# Shaping a nanobody against a MIP18 family-like protein

A tyrosine, set in a short loop with a proline close on either side, is the most distinctive residue of this site. The target is a MIP18 family-like domain-containing protein from Rubrobacter, possibly a single domain of it, and the binder is a nanobody. All the structures and effects described here are computed rather than measured.

Target sequence: MPGAEEVRDALREVLDPEYPISLVDLGLIRGVEVDGGVARIKLTYTCMGCPAMDMIQDDIRERLLRMEGIEEVDIEVVWDSWSRRDITPLGRKKLREVGVV

Starting nanobody: QVQLQESGGGLVQAGGSLRLSCTVSGRTDSIKAIGWFRQAAGKGREFVAAMLSLGGFTYHTDSVKGRFTISKDSAKNTMYLQMNSLKPEDTAVYYCAHIVRLVEDPRERDATNWGQGTQVTVSS

In silico complex, binder last:
């Protein structure tokens, strides 16, 4: 049975549709819990109503439902303020390599 | 359905350069990314590089870092792969494909609508 850290590690493989870094490194994953085969994800966005919202949720579900022991994914969109300070050091390094300041 | 067609392959000496083209047609309204994969003889298709539709940023596998660059010409609906400093290890059939699942290391299962492929041969 995967736990929260294994689920979070899987999400490090999922990229943002605008910036080519993981959702974790962009700071969009605000919570991860696993309970009885249900992965519960708290997700924020850099913008409201942008077409990327559905793309991100689809990619999260596709990645996590491939994990043995995960049978359901519950995504809660949270309205935490996102800022550039939420980007991890690895994410900042990757963004500099592609020319995003 | 998006349709993709590659061109520009050929024979080149090690250290040389080559530019591949991927012409995009059909339905393009929900494309997440278009990318390049390659298949060496006797091996599976491996990811090379991709361009994200939102923002136009690119990413690539480590083995081509600094040598391969993706660009596009929107007027011609064409994406290019500029390959510099080519090595014999780059010899493969190169495919462009619609990447439907955005992951750091896309596999064949993460892409669809494959082009026919174009052969790149790098002689030592």
């Amino acid at each position: 049975m995967p736990g929260a850290e294994e689920v979070r590690d899987a999400l490090r493989e999922v990229l943002d549709p605008e910036y080519p870094i993981s959702l974790v490194d962009l700071g969009l994953i605000r919570g991860v819990e696993v309970d009885g085969g249900v992965a519960r994800i708290k997700l924020t966005y850099t913008c409201m109503g942008c077409p990327a919202m559905d793309m991100i949720q689809d990619d999260i579900r596709e990645r996590l439902l491939r994990m043995e022991g995960i049978e359901e994914v519950d995504i809660e969109v949270v309205w935490d303020s996102w800022s550039r300070r939420d980007i991890t050091p690895l994410g900042r390094k990757k963004l500099r390599e592609v020319g995003v300041v | 359905q998006v349709q993709l067609q590659e061109s520009g392959g050929g024979l080149v000496q090690a250290g040389g350069s080559l530019r591949l083209s991927c012409t995009v047609s059909g339905r393009t309204d929900s494309i997440k990314a278009i990318g390049w994969f390659r298949q060496a003889a006797g091996k599976g298709r491996e990811f090379v590089a991709a361009m994200l539709s939102l923002g136009g940023f690119t990413y690539h596998t480590d083995s081509v870092k600094g040598r391969f660059t993706i660009s596009k010409d929107s007027a011609k609906n064409t994406m290019y792969l500029q390959m510099n400093s080519l090595k014999p290890e780059d010899t493969a059939v190169y495919y462009c494909a619609h990447i439907v699942r955005l992951v750091e290391d896309p596999r064949e299962r993460d892409a669809t609508n494959w082009g026919q492929g174009t052969q790149v041969t790098v002689s030592s």

Numbering is sequential along each chain and follows no antibody scheme. The nanobody's CDR2 lies against the target loop from Leu15 to Pro20, which includes Tyr19, while CDR1 and CDR3 reach a helix bearing Met55, Asp59, Glu62 and Arg66. Each variant changes the best design so far, called the template, and is compared with it.

## 1. G55S

With G55S, the nanobody is predicted to bind far better. Gly55 in CDR2 has no stable contact, whereas serine rests against the target's Glu18 and hydrogen-bonds to its backbone. This small polar anchor probably outweighs the loss of a backbone hydrogen bond between binder Glu104 and target Glu13. The variant becomes the template.

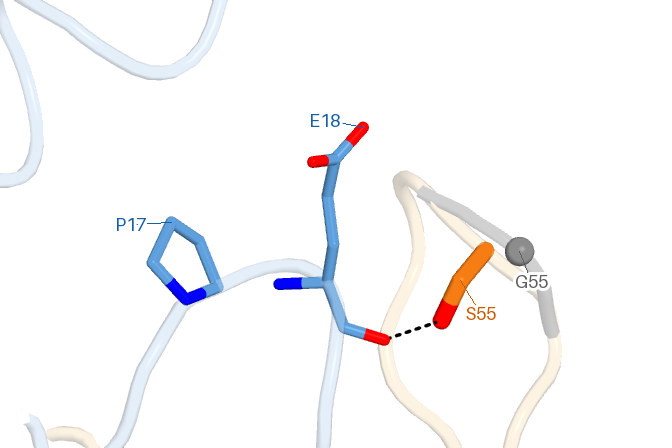
G55S near target Pro17 and Glu18, with the old side chain gray, the new one orange and target residues blue. In every panel, a dashed line is a polar contact in that particular model; the text goes by what most predictions agree on, which may be fewer bonds.

## 2. L102Y

The L102Y variant is predicted to bind far worse. Leu102 in CDR3 lies against the target's Pro17 and pairs its backbone with that of Leu15. With tyrosine there, no reliable pose emerges. The larger, rigid ring may not fit where leucine does, and the template is kept.

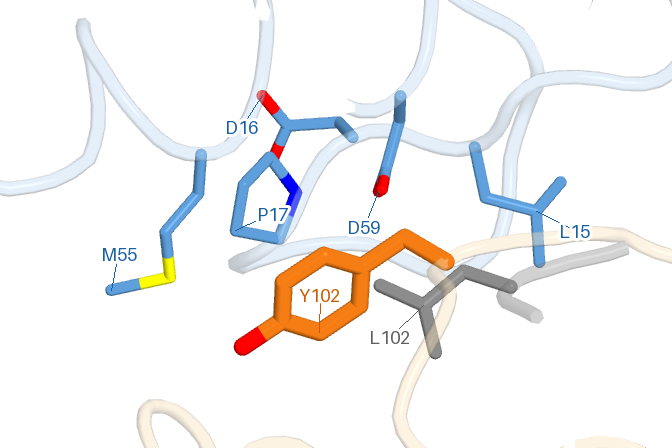
L102Y beside target Leu15, Pro17, Met55 and Asp59.

## 3. L54I and L102P

Combining L54I with L102P gives a variant predicted to bind far worse, and it is dropped. Leu54 in CDR2 normally touches the target's Pro17, Glu18 and Ala52, but this variant cannot be placed with confidence. Isoleucine branches closer to the backbone, and proline lacks the amide hydrogen that could serve the pairing with target Leu15. Either change might be responsible.

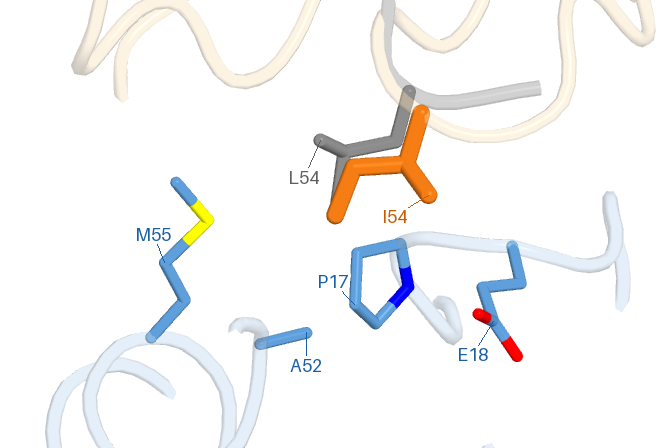
L54I among target Pro17, Glu18, Ala52 and Met55.

## 4. L52Y and Y59K

L52Y and Y59K together are predicted to bind far worse. In the template, these CDR2 residues converge on the target's Pro20, with Leu52 also covering Glu18 and Tyr19, and Tyr59 reaching Leu15. The variant has no dependable pose and is discarded. Added bulk at 52 or a charge at 59 could each disturb this largely nonpolar patch.

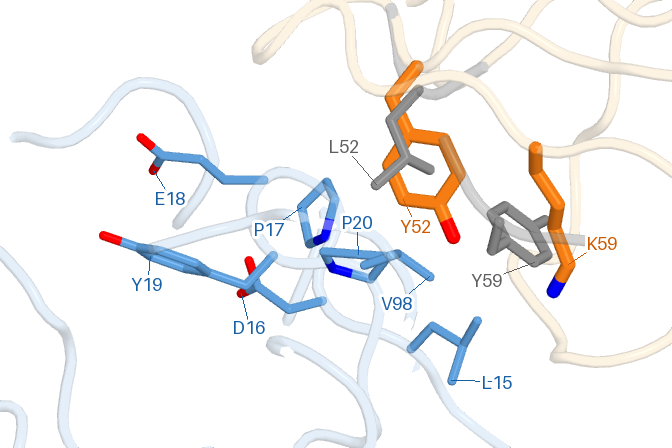
L52Y and Y59K along the target loop from Leu15 to Pro20.

## 5. L52I

On its own, L52I is predicted to bind far worse. Leucine's fit against target Glu18, Tyr19 and Pro20 gives way to an uncertain pose. Because isoleucine has the same size and similar hydrophobicity, the likely issue is shape, either at the interface or within CDR2 itself. Leu52 stays.

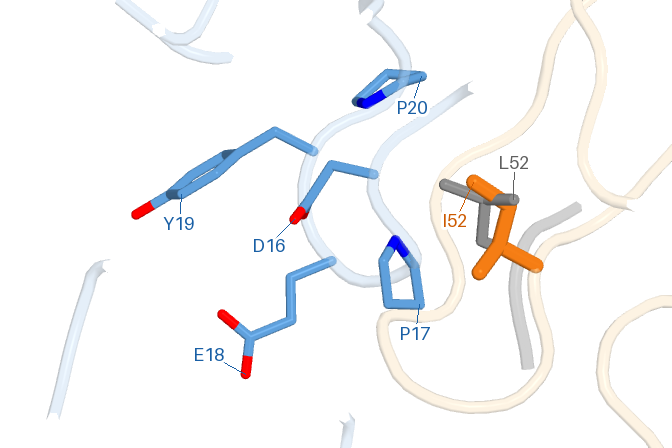
L52I facing target Glu18, Tyr19 and Pro20.

## 6. R101S

R101S is predicted to bind about as well as the template, which is retained. Arg101 in CDR3 forms a salt bridge with the target's Glu62 but also sits near the like charge of Arg66. Serine only grazes this helix, so it may shed an attraction and a repulsion that roughly cancel. Elsewhere, binder Leu54 reaches Met55, Arg109 settles against Arg66, and Glu104 regains its backbone bond to Glu13.

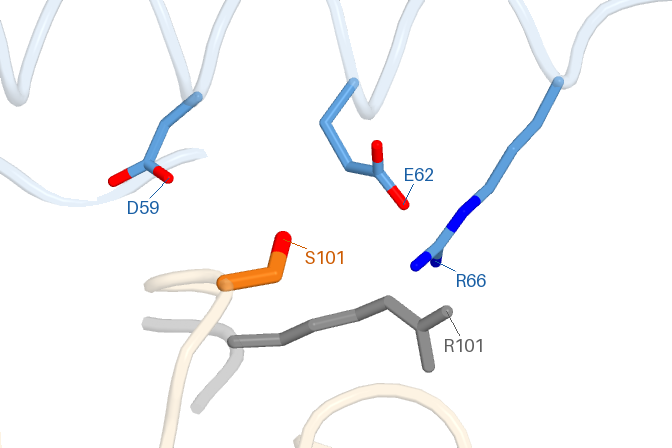
R101S opposite target Asp59, Glu62 and Arg66.

## 7. Y59F

The nanobody carrying Y59F is predicted to bind far worse. Phenylalanine lies against the target's Leu15 and Pro20 just as tyrosine does, so the contacts do not explain the loss. The only chemical difference is the hydroxyl, which may have a role that is not apparent here. Tyr59 is kept.

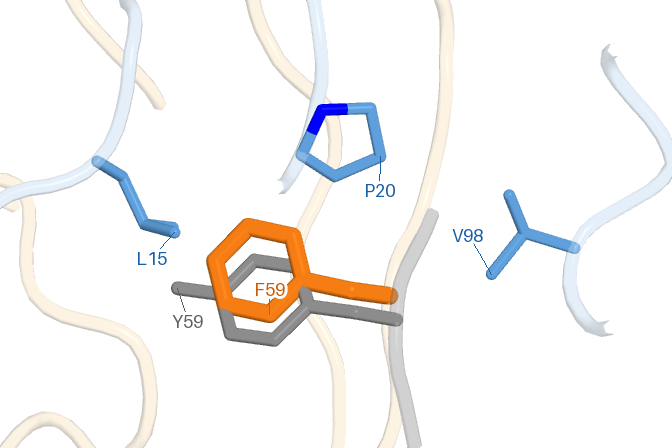
Y59F near target Leu15, Pro20 and Val98.

## 8. L52S and F57G

When L52S is paired with F57G, the design is predicted to bind far worse. Leu52 and its CDR2 neighbor Phe57 both cover the target's Tyr19 and Pro20, and Phe57 extends to Val100. Serine and glycine strip away most of this nonpolar surface, a plausible reason why no convincing pose remains. Their separate effects are unknown, and neither is adopted.

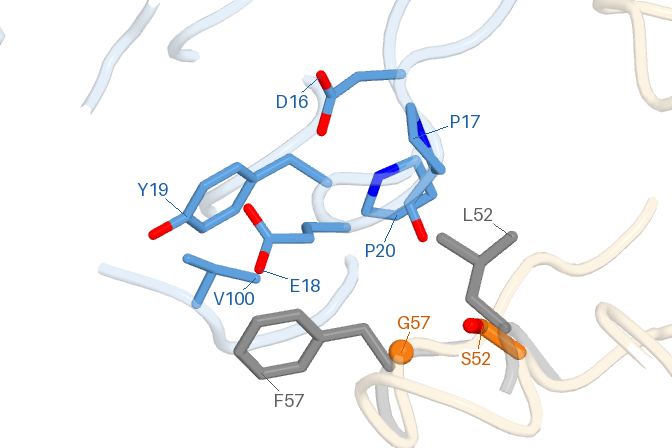
L52S and F57G near target Tyr19, Pro20 and Val100, with the variant laid onto the template's pose.

## 9. K32R and F57E

A variant with K32R and F57E is predicted to bind far worse and is set aside. Lys32 in CDR1 lies on the target's Met55 and forms a salt bridge with Asp59. Arginine keeps the charge in a bulkier form, while glutamate at 57 puts an acid where a ring meets target Tyr19, Pro20 and Val100. The latter seems more disruptive, but with no trustworthy pose and both changes present, the cause stays open.

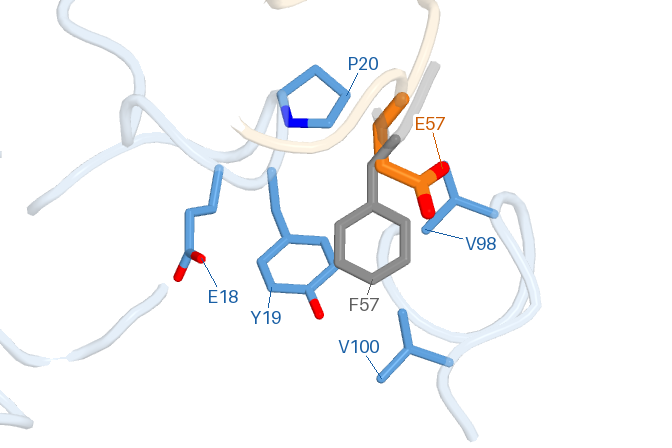
F57E near target Tyr19, Pro20 and Val100.

## 10. T58W and R109G

T58W with R109G is predicted to bind better. Thr58 in CDR2 only brushes the target's Pro20 and Val98, whereas tryptophan's broad ring packs against Val98. Glycine at 109 in CDR3 makes no lasting contact and removes a positive charge near target Arg66. Framework Lys65 also nestles against target Glu97. Either change could help, and both enter the template.

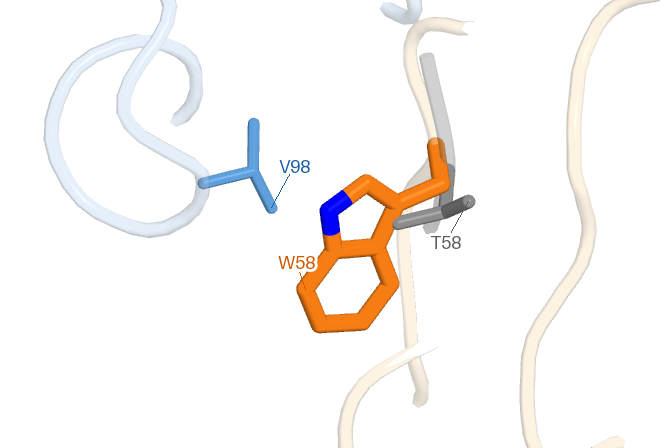
T58W beside target Val98.

## 11. G109R

Restoring arginine through G109R leaves the design predicted to bind much as before. Neither residue holds a contact with the target in this setting. The previous gain therefore seems to come mainly from Trp58. The template keeps Gly109.

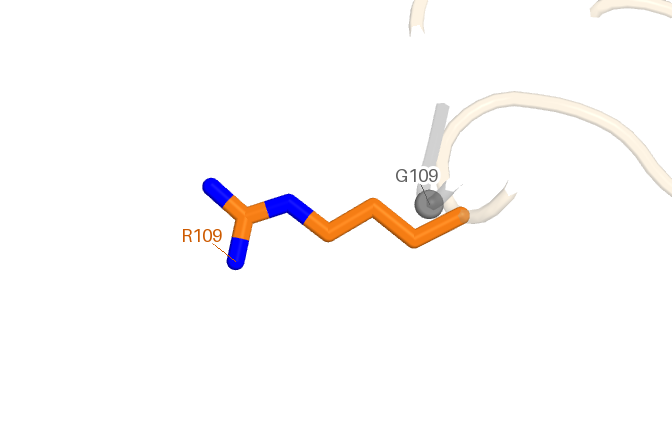
G109R, with no target residue close enough to be drawn.

## 12. E104A

With E104A, the nanobody is predicted to bind neither better nor worse. Glu104 in CDR3 forms a salt bridge with the target's Lys94, while alanine merely skims Glu13 and Leu15. The bridge appears to add little, as is common for charge pairs exposed to water. The template is unchanged.

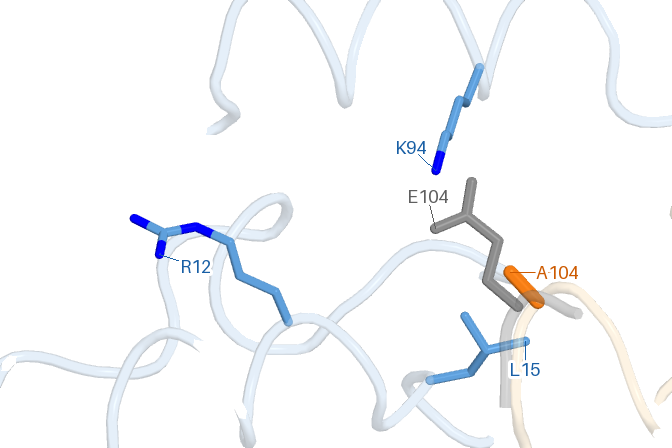
E104A near target Arg12, Leu15 and Lys94.

## 13. R101I, E104A and G109R

The combination of R101I, E104A and G109R is predicted to bind better and becomes the template. Ile101 gives up arginine's salt bridge with target Glu62 and its repulsion from Arg66, and packs across Asp59, Glu62, Arg63 and Arg66. Although charged at their tips, these residues have hydrocarbon stems that can accommodate a nonpolar partner. Ala104 trades the Lys94 bridge for a backbone hydrogen bond to Glu13, and Arg109 leans on Arg66 despite their like charges.

Binder Lys32 and Leu102 gain contacts with Asp59, and Leu54 with Met55, while Trp58 and Lys65 lose theirs with Val98 and Glu97. Since E104A and G109R are each neutral alone, Ile101 is the likeliest contributor, though the changes may act jointly.

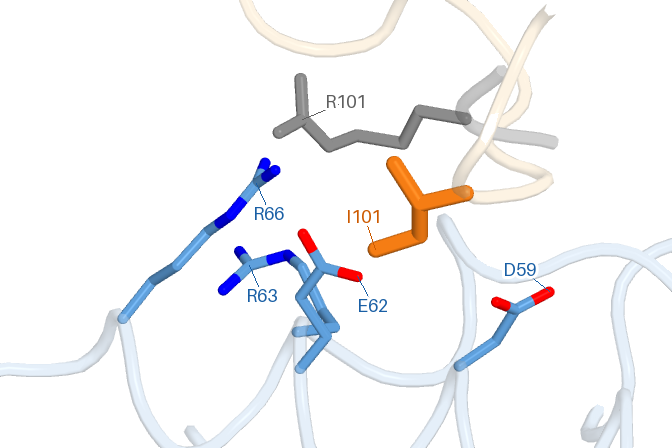
R101I against target Asp59, Glu62, Arg63 and Arg66.

## 14. Y59D and L102W

Introducing Y59D and L102W yields a design predicted to bind far worse. Asp59 of the binder loses tyrosine's hold on target Leu15 and Pro20. Trp102 preserves the backbone hydrogen bonds but shifts its packing from Pro17 to Leu15 and Met55. Binder Leu52 also leaves the target loop, suggesting that CDR2 has loosened, although neither change can be singled out. Both are rejected.

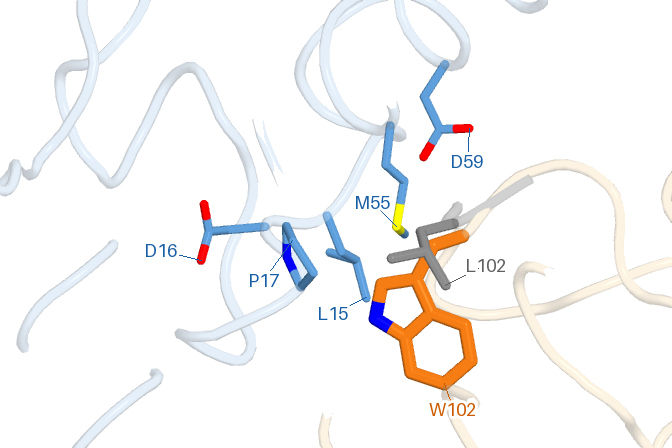
L102W among target Leu15, Pro17, Met55 and Asp59.

## 15. S55I and L102R

S55I alongside L102R is predicted to bind far worse, so the template stands. Ile55 has no hydroxyl to bond with the target's Glu18 backbone and loses steady contact altogether. Arg102 keeps the Leu15 pairing and Pro17 contact, reaches Met55 and forms a salt bridge with Asp59. Meanwhile, binder Lys32 stops packing against Met55 and Asp59, and Leu52 slips off Glu18. The missing serine anchor and crowding by arginine are both plausible causes.

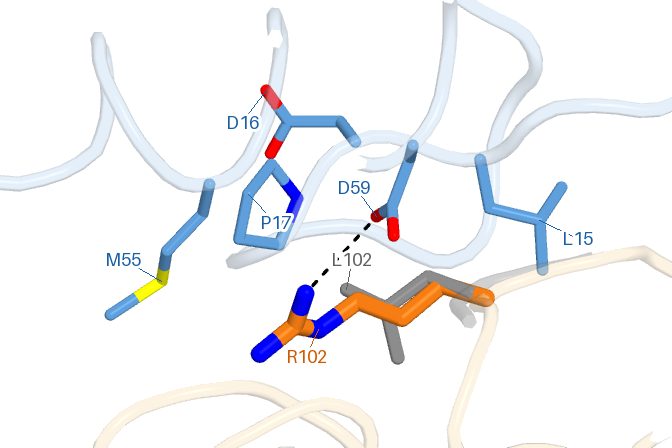
L102R near target Leu15, Pro17, Met55 and Asp59.

## 16. I101F

The I101F variant is predicted to bind about equally well. Phenylalanine covers the same target residues as isoleucine: Asp59, Glu62, Arg63 and Arg66. This helical surface seems to accept nonpolar side chains of quite different shapes. Ile101 remains in the template.

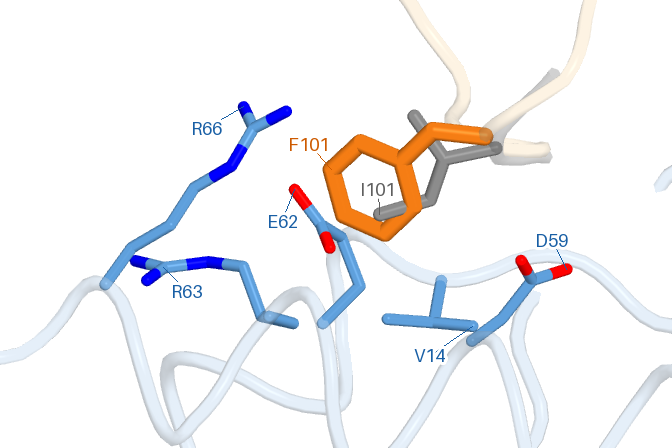
I101F over target Asp59, Glu62, Arg63 and Arg66.

## 17. F57Y

After F57Y, the design is predicted to bind much like the template. Tyrosine maintains the contacts with target Tyr19, Pro20 and Val100 and adds Val98. The shared ring probably does the work, with room for a hydroxyl but no clear benefit from it. Phe57 is retained.

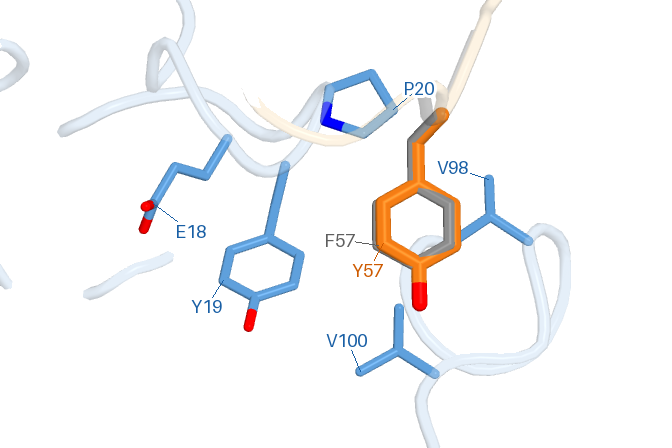
F57Y beside target Tyr19, Pro20, Val98 and Val100.

## The resulting design

The best design is variant 13, which differs from the start by G55S, T58W, R101I and E104A. It is predicted to bind far better than the starting nanobody, with a confidently modelled interface.

Final sequence: QVQLQESGGGLVQAGGSLRLSCTVSGRTDSIKAIGWFRQAAGKGREFVAAMLSLSGFWYHTDSVKGRFTISKDSAKNTMYLQMNSLKPEDTAVYYCAHIVILVADPRERDATNWGQGTQVTVSS

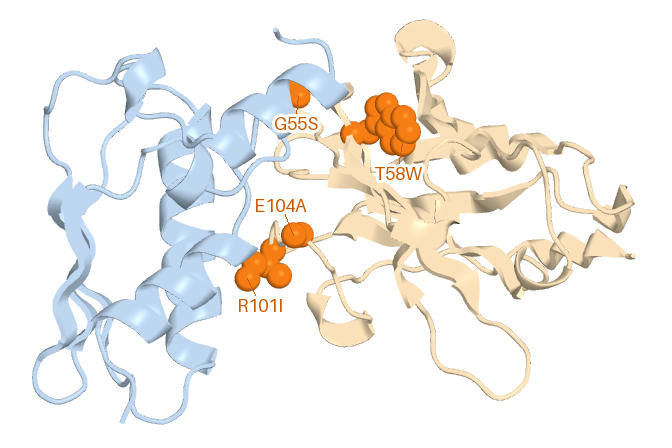
The final complex, with the target pale blue, the binder pale orange and side chains that differ from the start as orange spheres.

## What the target asks of a binder

The predictions favor a close, mostly nonpolar fit around the target loop from Leu15 to Pro20. On the binder, that means leucine at 52, tyrosine at 59, phenylalanine or tyrosine at 57, and serine at 55 to hydrogen-bond with the Glu18 backbone. Leucine is preferred at 102, where it covers Pro17 and its backbone bonds to Leu15 and Asp59. Leu54 and Lys32 reach the helix at Met55, with Lys32 also pairing with Asp59, but neither is tested alone.

Along the target helix from Asp59 to Arg66, the predictions lean toward isoleucine or phenylalanine at binder position 101. Tryptophan at 58 appears helpful, although its contact with Val98 does not persist in the final model. Positions 104 and 109 tolerate both the charged and the small residues tried.

The changes to avoid cluster around the target loop. Even the conservative L52I and Y59F are predicted to bind far worse, as is every variant that replaces Leu102 or removes the ring at 57, though most of those carry a second change. Overall, the predictions favor well-fitted packing and hydrogen bonds to the target's backbone over additional salt bridges.